# Side-chain requirements at a nanobody interface with a helix-turn-helix protein

## The target and its site

The target was a helix-turn-helix domain-containing protein from a Deltaproteobacteria bacterium. The site lay toward its N-terminus, where a β-strand ran into a short helix, bordered by neighbouring strands and loops. The binder was a 122-residue nanobody. All structures and rankings described here came from computational prediction, and none was measured.

Target sequence: MKSVKRKCSRCGDPGLHLKKRPAIRTVAGHSFKASIPAQVCDSCGAVYFNGPALGNFDLAVANKLARAGISDGEAIKFMRKAVGLPAVTLAELLDTSPETVSRWERGVSHIDRAAFAILAGIVMEKADHRSDTLERLRALRHPARLGQMVQIDA

Starting nanobody: QVQLAESGGGLVQAGGSLRLSCAASGRTDGIFIMGWFRQAPGKERDFVAGIHLIRGSTYYADSVKGRFTITRDNYKNTLYLQMDSLKPEDTAVYYCKGVARGPSAGEYYYVWGQGTLVTVSS

A model of the two together, with the target as the first chain:
């Protein structure tokens, strides 16, 4: 275990230690667990997870939900947050209102299949370090104009 | 997630001054503590200075008290380290660290910047 000379943000004691600690997510009735690098204060028990590692865990959970087709409002919200999209941004990308996204996430309205497929695609691509669907959606807001004759290199 | 980016490092003569900046971006609303650490070649990363963003309290390593001043600009989500009376032993890569509340209640997380090199020559 590598000792790091820094004060605990909660109690002020020095000597936070690097350990792996369990993180758990329960989303739409499913539980997910991973061992995540953390700084731990043995004096007060505070746990500070490595931010990038925790984000990768959340993205992995979102990916599992997306691949399984879990479209409950709680899962939709988790997926959106895992890819870093504000609700208003997702609404703009899908050409809908923030109120509609809110209704999906609260379970008042069910997300339609096409919107879900797009969100799930964004999640799955991000888990593979790609952003093709997201970039395509952004480009639709400013479509290019083609000329009458377009040269194609074969 | 929160991302941190340091700037302001460079080469300076002993007795000189530098001001480091750490810009926070992304989901910054949960950040409540920020600080500076440094790592000299072949050594562990050591605490330099910290600030609690809500209370405003500041903390300094004994080796830098009176010479370094930590401040912040909440509008720009930027942390500063003013380094005066620099000595050759201050030579290190300086890292910004942020501590934030996680998405789940009771969870906390930390992030590091990529570091900025400060070289103090005699």
């Amino acid at each position: 275990m590598k000792s790091v000379k820094r004060k605990c943000s909660r109690c002020g004691d020095p000597g936070l230690h690097l350990k792996k600690r369990p993180a758990i997510r329960t989303v739409a009735g499913h539980s997910f667990k991973a061992s995540i690098p953390a700084q731990v204060c043995d004096s007060c028990g505070a746990v500070y997870f490595n931010g990038p590692a925790l984000g990768n865990f959340d993205l992995a959970v979102a990916n599992k939900l997306a691949r399984a087709g879990i479209s409950d409002g709680e899962a939709i919200k988790f997926m959106r947050k895992a890819v870093g999209l504000p609700a208003v941004t997702l609404a703009e990308l899908l050409d809908t209102s923030p109120e509609t996204v809110s209704r999906w996430e609260r379970g008042v309205s069910h997300i339609d299949r096409a919107a879900f497929a797009i969100l799930a695609g964004i999640v799955m691509e991000k888990a593979d370090h790609r952003s093709d669907t997201l970039e395509r959606l952004r480009a639709l807001r400013h479509p290019a104009r083609l000329g009458q004759m377009v040269q194609i290199d074969a | 997630q929160v991302q941190l980016a340091e700037s302001g490092g460079g080469l300076v003569q002993a007795g000189g001054s530098l001001r480091l900046s750490c810009a926070a971006s992304g989901r910054t609303d949960g950040i409540f503590i920020m600080g500076w650490f440094r790592q000299a070649p072949g050594k562990e990363r050591d605490f330099v200075a910290g600030i609690h963003l809500i209370r405003g309290s500041t903390y300094y390593a004994d080796s830098v008290k009176g010479r370094f001043t930590i401040t912040r600009d909440n509008y720009k989500n930027t942390l500063y380290l003013q380094m005066d009376s620099l000595k050759p032993e201050d030579t290190a890569v300086y890292y910004c660290k942020g501590v934030a509340r996680g998405p789940s209640a009771g969870e906390y997380y930390y992030v590091w910047g990529q570091g900025t090199l400060v070289t103090v020559s005699s």

Residues were numbered sequentially along each chain, rather than by an antibody scheme. In the starting model, the nanobody's CDR3 lay along the target's Tyr48, Phe49, Asn50 and Gly51, with further contacts from CDR1 and the N-terminus. Each step made one substitution in the reference, meaning the best design up to that point, and was judged against it.

## The CDR3 strand beside the target's Phe49

In the first step, Y110T ranked far worse than the starting design. The nanobody's Tyr110 had packed against the target's Gln39, Tyr48, Phe49 and Asn50, while its backbone formed hydrogen bonds with those of Phe49 and Gly51. With threonine, the complex could not be modelled confidently. Threonine generally suits β-strands, so the likelier problem was that its short side chain could not cover the same surface.

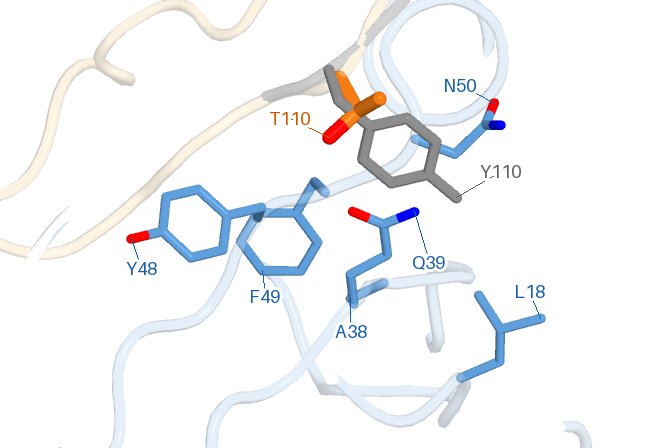
Y110T overlaid on the reference pose near the target's Gln39, Tyr48, Phe49 and Asn50, with the old side chain in gray, the new one in orange and target residues in blue. The close-ups each come from a single predicted structure, whose polar contacts are dashed; the description keeps to bonds found in a majority of the models.

Y109D, at the adjacent CDR3 position, also ranked far worse. Tyr109 had rested on the target's Phe49 and Gly51, and the aspartate variant yielded no reliable binding arrangement. A small carboxylate is costly to strip of water and was presumably a poor replacement for a ring on this nonpolar surface.

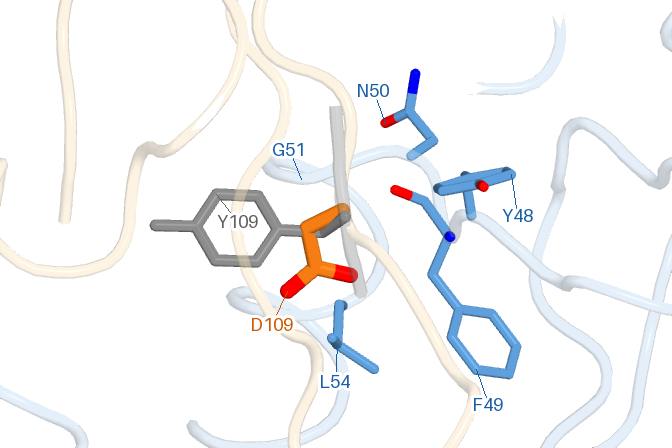
Y109D overlaid on the reference pose beside the target's Phe49, Gly51 and Leu54.

The next substitution, E107D, ranked far worse as well. The nanobody's Glu107 had formed a salt bridge with the target's Arg25 and packed against Phe49. Aspartate kept the charge but was a methylene group shorter, and its placement on the target was uncertain. Negative charge alone was evidently not enough, which suggested that reach mattered.

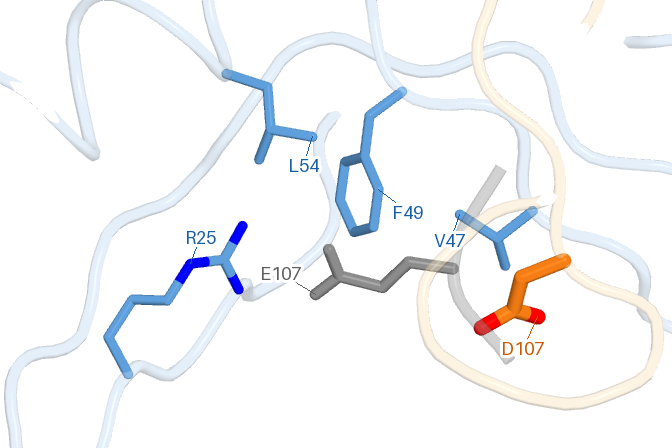
E107D overlaid on the reference pose near the target's Arg25, Val47 and Phe49.

E107Q ranked better and became the reference. Glutamine kept the length of glutamate and its contact with the target's Phe49, but gave up the salt bridge. The nanobody shifted, losing the hydrogen bond from its Lys97 to the target's Gln39. In exchange, its Pro103 settled against the target's Phe49 and Leu54, and its Gly106 gained a backbone hydrogen bond with the target's Val47. A neutral side chain may have freed the loop to pair more fully with the target strand, outweighing the lost polar contacts.

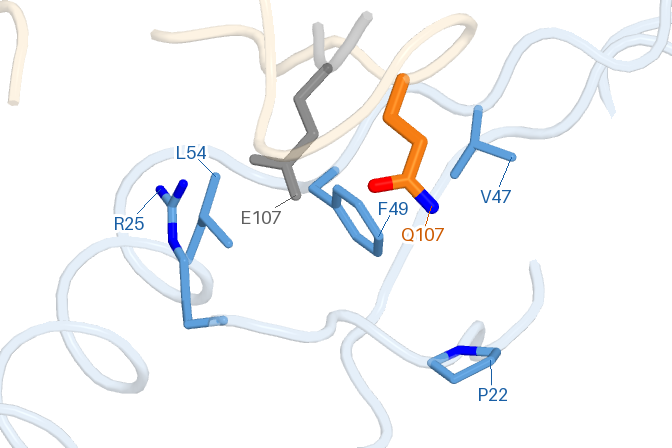
E107Q with the target's Pro22, Arg25, Val47, Phe49 and Leu54.

## CDR3 along the target's Val47 and Tyr48

Against this reference, P103S ranked far worse. The nanobody's Pro103 had packed on the target's Arg25, Phe49 and Leu54, whereas serine only grazed Arg25. The nanobody's Arg27 also lost contact with the target's Lys81. Proline offers a compact nonpolar ring and restricts the backbone, and the loss of either property could have loosened the loop.

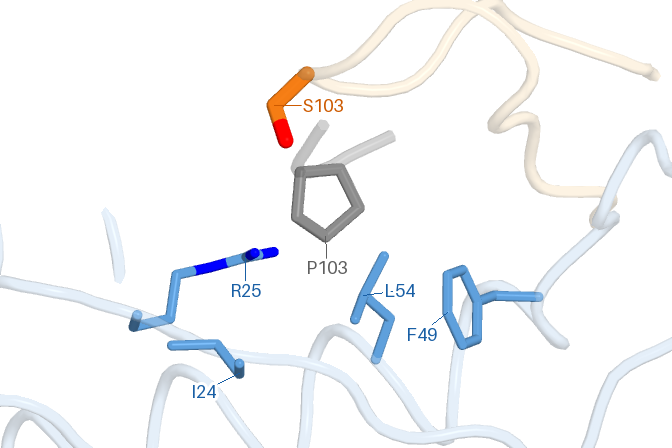
P103S near the target's Ile24, Arg25, Phe49 and Leu54.

Y108L likewise ranked far worse. Tyr108 of CDR3 had spanned the target's Arg10, Ala46 and Tyr48, with backbone hydrogen bonds to Val47 and Phe49. Leucine retained only the Tyr48 packing and the Phe49 bond. The nanobody moved, drawing Pro103 off the target's Arg25 and Phe49 and Arg27 off Lys81. New contacts did not compensate: the nanobody's Phe47 met the target's Val4, and its Lys97 and Gln107 formed hydrogen bonds with the target's Gln39 and Arg25, respectively. Leucine probably lacked the reach and flat face needed to span this patch.

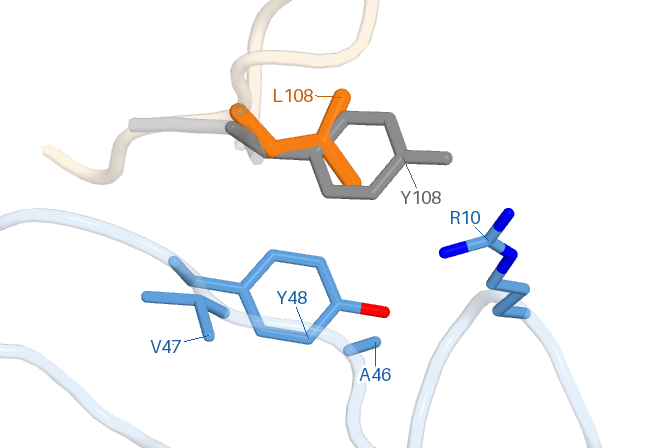
Y108L with the target's Arg10, Ala46, Val47 and Tyr48.

Q107S produced a design that ranked far worse. The nanobody's Gln107 had lain against the target's Phe49, but serine left the complex without a dependable model. Together with the aspartate result, this implied that the position needed a side chain long enough to pack on that ring, and that neutrality alone did not suffice.

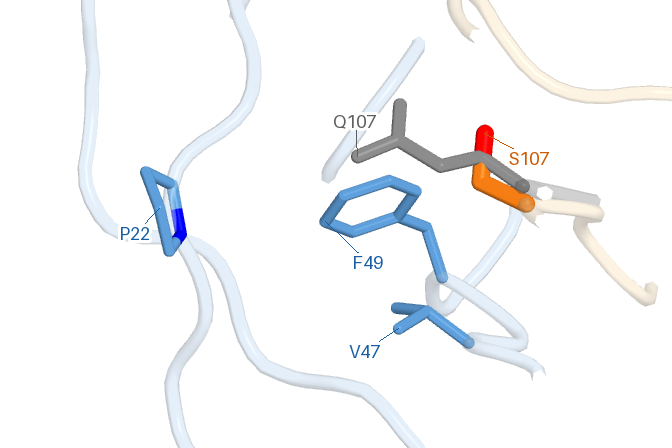
Q107S near the target's Pro22, Val47 and Phe49.

With Y108I, the nanobody again ranked far worse. Tyrosine's contacts with the target's Arg10, Ala46 and Tyr48 gave way to an arrangement that could not be predicted with confidence. Isoleucine is hydrophobic and favors strands, but like leucine it seemed unable to stand in for the aromatic ring.

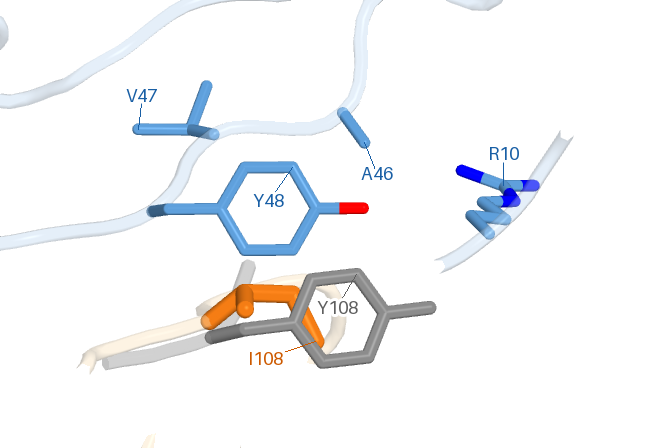
Y108I overlaid on the reference pose beside the target's Arg10, Ala46, Val47 and Tyr48.

G106F ranked far worse than the reference. The nanobody's Gly106 had supplied a backbone hydrogen bond to the target's Val47, and no trustworthy complex emerged with phenylalanine. The ring may have crowded the interface, or the loop may have needed backbone angles that only glycine adopts easily.

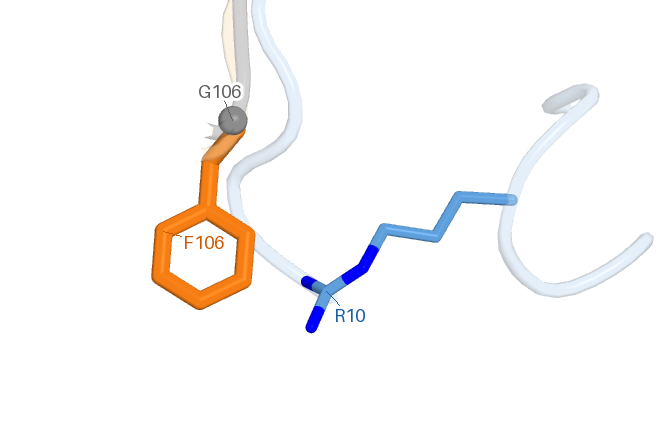
G106F and the target's Arg10.

Near the start of CDR3, V99N also ranked far worse. Val99 had packed on the target's Tyr48, whereas the asparagine variant found no convincing position on the target. Although similar in size, asparagine brought a polar amide to a nonpolar contact and may also have supported the base of the loop less well.

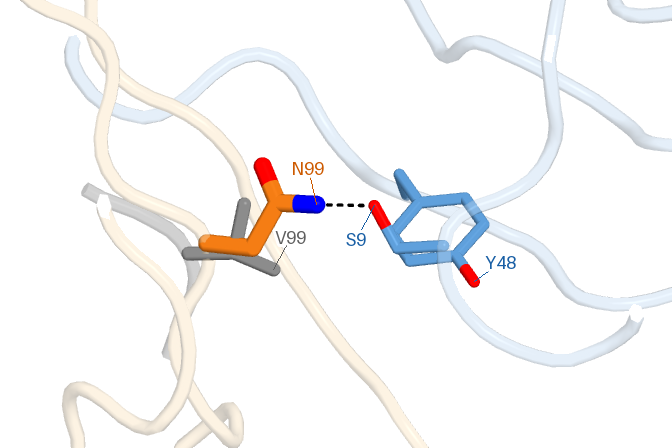
V99N near the target's Ser9 and Tyr48.

## CDR1 and the surface around the target's Arg25

R27G, in CDR1, ranked better and was carried forward alongside E107Q. The nanobody's Arg27 had packed against the target's Lys81 while lying close to the like charge of Arg25. Glycine made no persistent contact with the target. The nanobody's Gln1, however, recovered the packing and hydrogen bond to the target's Gly51 backbone that it had made in the starting design. Relief of charge repulsion was a plausible cause, although the added flexibility of glycine could have contributed.

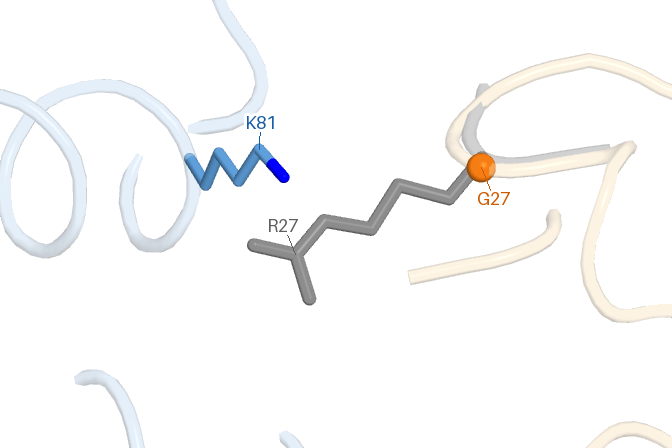
R27G and the target's Lys81.

Measured against the updated reference, P103R ranked far worse. Proline's fit against the target's Arg25, Phe49 and Leu54 was replaced by an uncertain binding arrangement. Arginine would have brought a long, flexible, positive side chain close to Arg25, while also removing the backbone restraint lost in the serine variant.

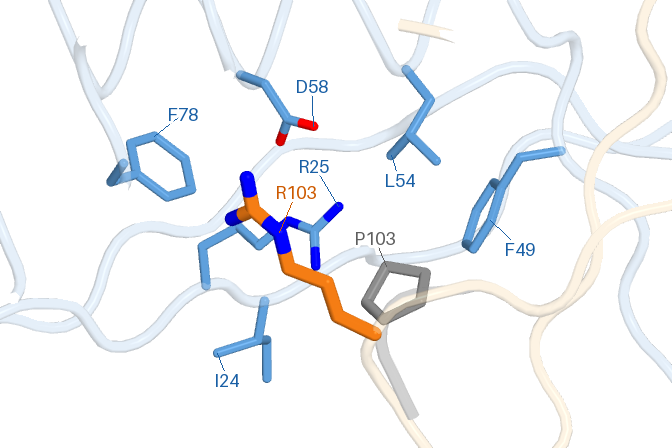
P103R overlaid on the reference pose among the target's Arg25, Phe49, Leu54 and Asp58.

## CDR3 where the target's strand meets its helix

Y110E ranked worse. Glutamate kept the backbone hydrogen bonds to the target's Phe49 and Gly51 and the packing on Tyr48, and it added a salt bridge with the target's Arg6. It lost tyrosine's packing on Gln39, Phe49 and Asn50. Elsewhere, the nanobody's Gln1 moved from the target's Gly51 to Gly55, and its Gln107 formed a hydrogen bond with the backbone of the target's Pro22. The new polar contacts apparently did not repay the loss of broad ring packing.

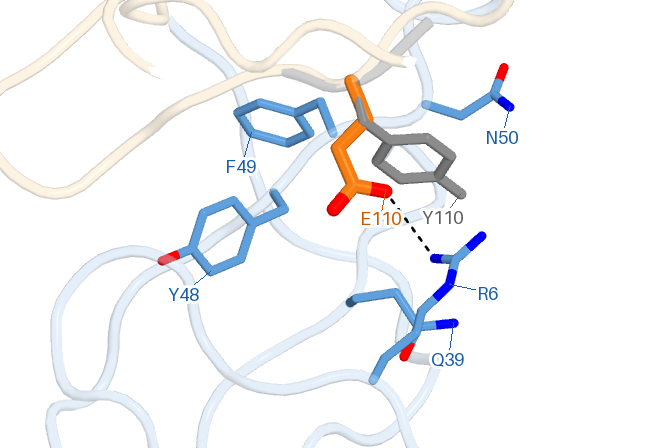
Y110E with the target's Arg6, Gln39, Tyr48, Phe49 and Asn50.

One position along, V111N ranked far worse. The nanobody's Val111 had only brushed the target's Gly51, and asparagine was similarly marginal against Gly51 and Pro52, so direct contacts did not explain the result. Packing was lost elsewhere, between the nanobody's Gln1 and the target's Gly51, and between its Pro103 and the target's Phe49 and Leu54. Valine may therefore have helped to hold CDR3 in shape.

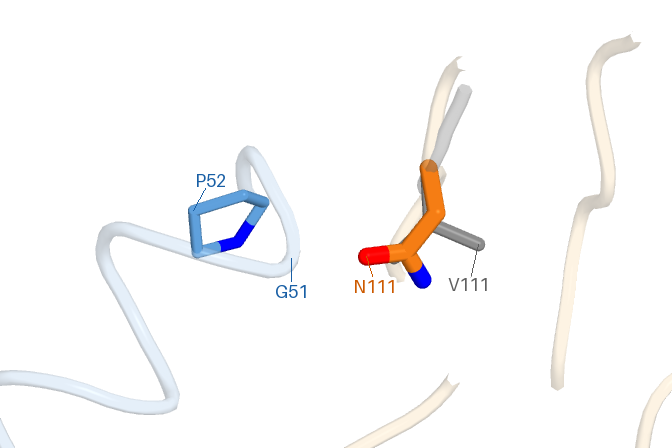
V111N beside the target's Gly51 and Pro52.

P103L ranked far worse too. Where proline had packed on the target's Arg25, Phe49 and Leu54, leucine made only glancing contact with Arg25 and Asp58. The nanobody shifted, its Gly106 lost the backbone bond to the target's Val47, and its Tyr108 left the target's Arg10 and Ala46. Since a nonpolar residue fared poorly alongside the polar and charged ones, proline's particular shape and rigidity appeared to matter more than hydrophobicity.

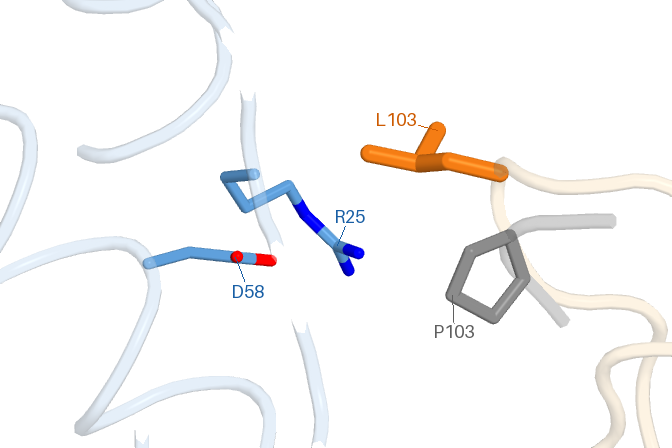
P103L near the target's Arg25 and Asp58, with the earlier nanobody overlaid on the new pose.

Y110F, which removed only a hydroxyl group, ranked worse. Phenylalanine preserved the backbone bonds and the packing on the target's Tyr48, Phe49 and Asn50, but no longer reached Gln39. New packing of the nanobody's Phe32 on the target's Ser9, and of its Gln107 on the target's Val47, did not offset the change. Phenylalanine and glutamate both lost the Gln39 contact, suggesting that the full length of tyrosine was useful here.

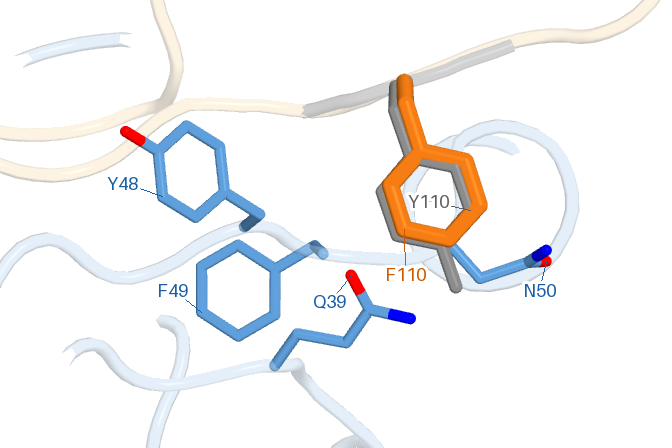
Y110F with the target's Gln39, Tyr48, Phe49 and Asn50.

The Y109L variant ranked far worse. In the reference, the nanobody's Tyr109 covered the target's Phe49, Gly51 and Leu54, but leucine gave no well-defined complex. The earlier aspartate result was thus unlikely to reflect charge alone. A flat ring probably suited the shallow surface left by the target's Gly51, which has no side chain.

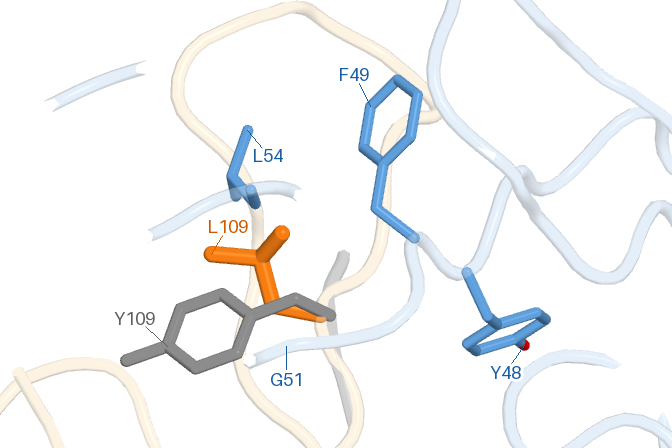
Y109L overlaid on the reference pose near the target's Phe49, Gly51 and Leu54.

Y108W ranked far worse than the reference. Tyrosine had fitted against the target's Arg10, Ala46 and Tyr48, whereas the tryptophan variant could not be placed reliably. Aromatic character was not sufficient, perhaps because the indole was too wide or lacked the hydroxyl. Taken with leucine and isoleucine, this pointed to a close match between the patch and tyrosine.

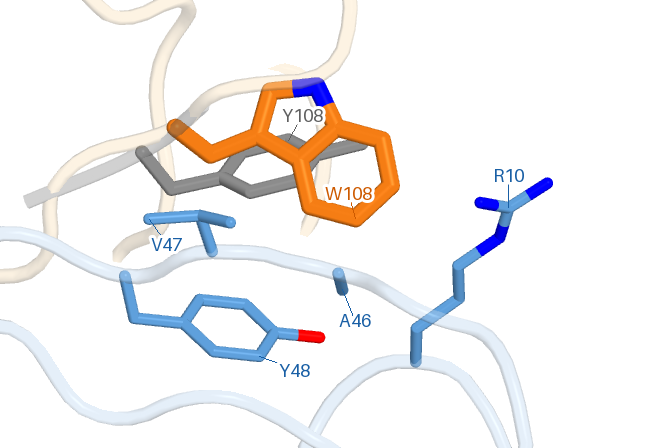
Y108W overlaid on the reference pose beside the target's Arg10, Ala46, Val47 and Tyr48.

## What the target wants from a binder

The best design overall carried E107Q and R27G. It ranked far better than the starting nanobody, and its interface was predicted with confidence.

Final nanobody: QVQLAESGGGLVQAGGSLRLSCAASGGTDGIFIMGWFRQAPGKERDFVAGIHLIRGSTYYADSVKGRFTITRDNYKNTLYLQMDSLKPEDTAVYYCKGVARGPSAGQYYYVWGQGTLVTVSS

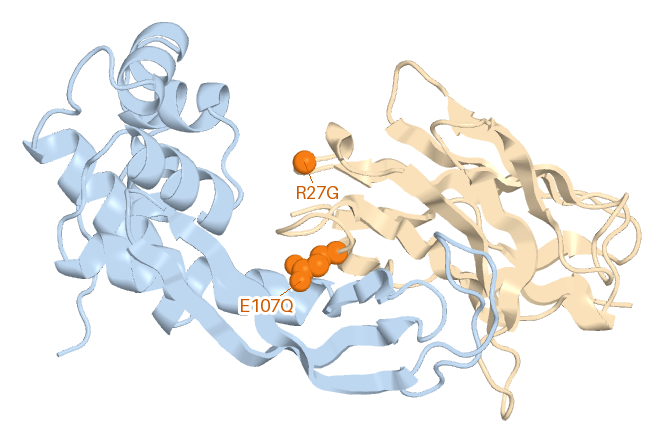
The final complex, with the target in pale blue, the nanobody in pale orange and the substituted positions, Gly27 and Gln107, marked as orange spheres.

The predictions favored a CDR3 that paired backbone to backbone with the target's Val47, Phe49 and Gly51 through the nanobody's Gly106, Tyr108 and Tyr110. Consecutive tyrosines carried much of the packing: Tyr108 on the target's Arg10, Ala46 and Tyr48, Tyr109 on Phe49, Gly51 and Leu54, and Tyr110 on Gln39 and Tyr48 through Asn50. Every replacement tried at these positions ranked worse, including aromatic ones.

Around this core, the models preferred a rigid proline at nanobody position 103, glycine at 106, and a long, neutral glutamine at 107 against the target's Phe49. Valine was favored over a polar amide at 99 and 111. The nanobody's Gln1 and Ile33 added peripheral contacts with the target's Gly51 and Ser9, though neither was varied.

The predictions argued against shortening the side chain at 107, adding bulk at 106, or placing positive charge near the target's Arg25, as arginine did at 27 and presumably at 103. Nor did they reward salt bridges for their own sake. For this target, predicted binding appeared to depend chiefly on backbone pairing and closely fitted rings.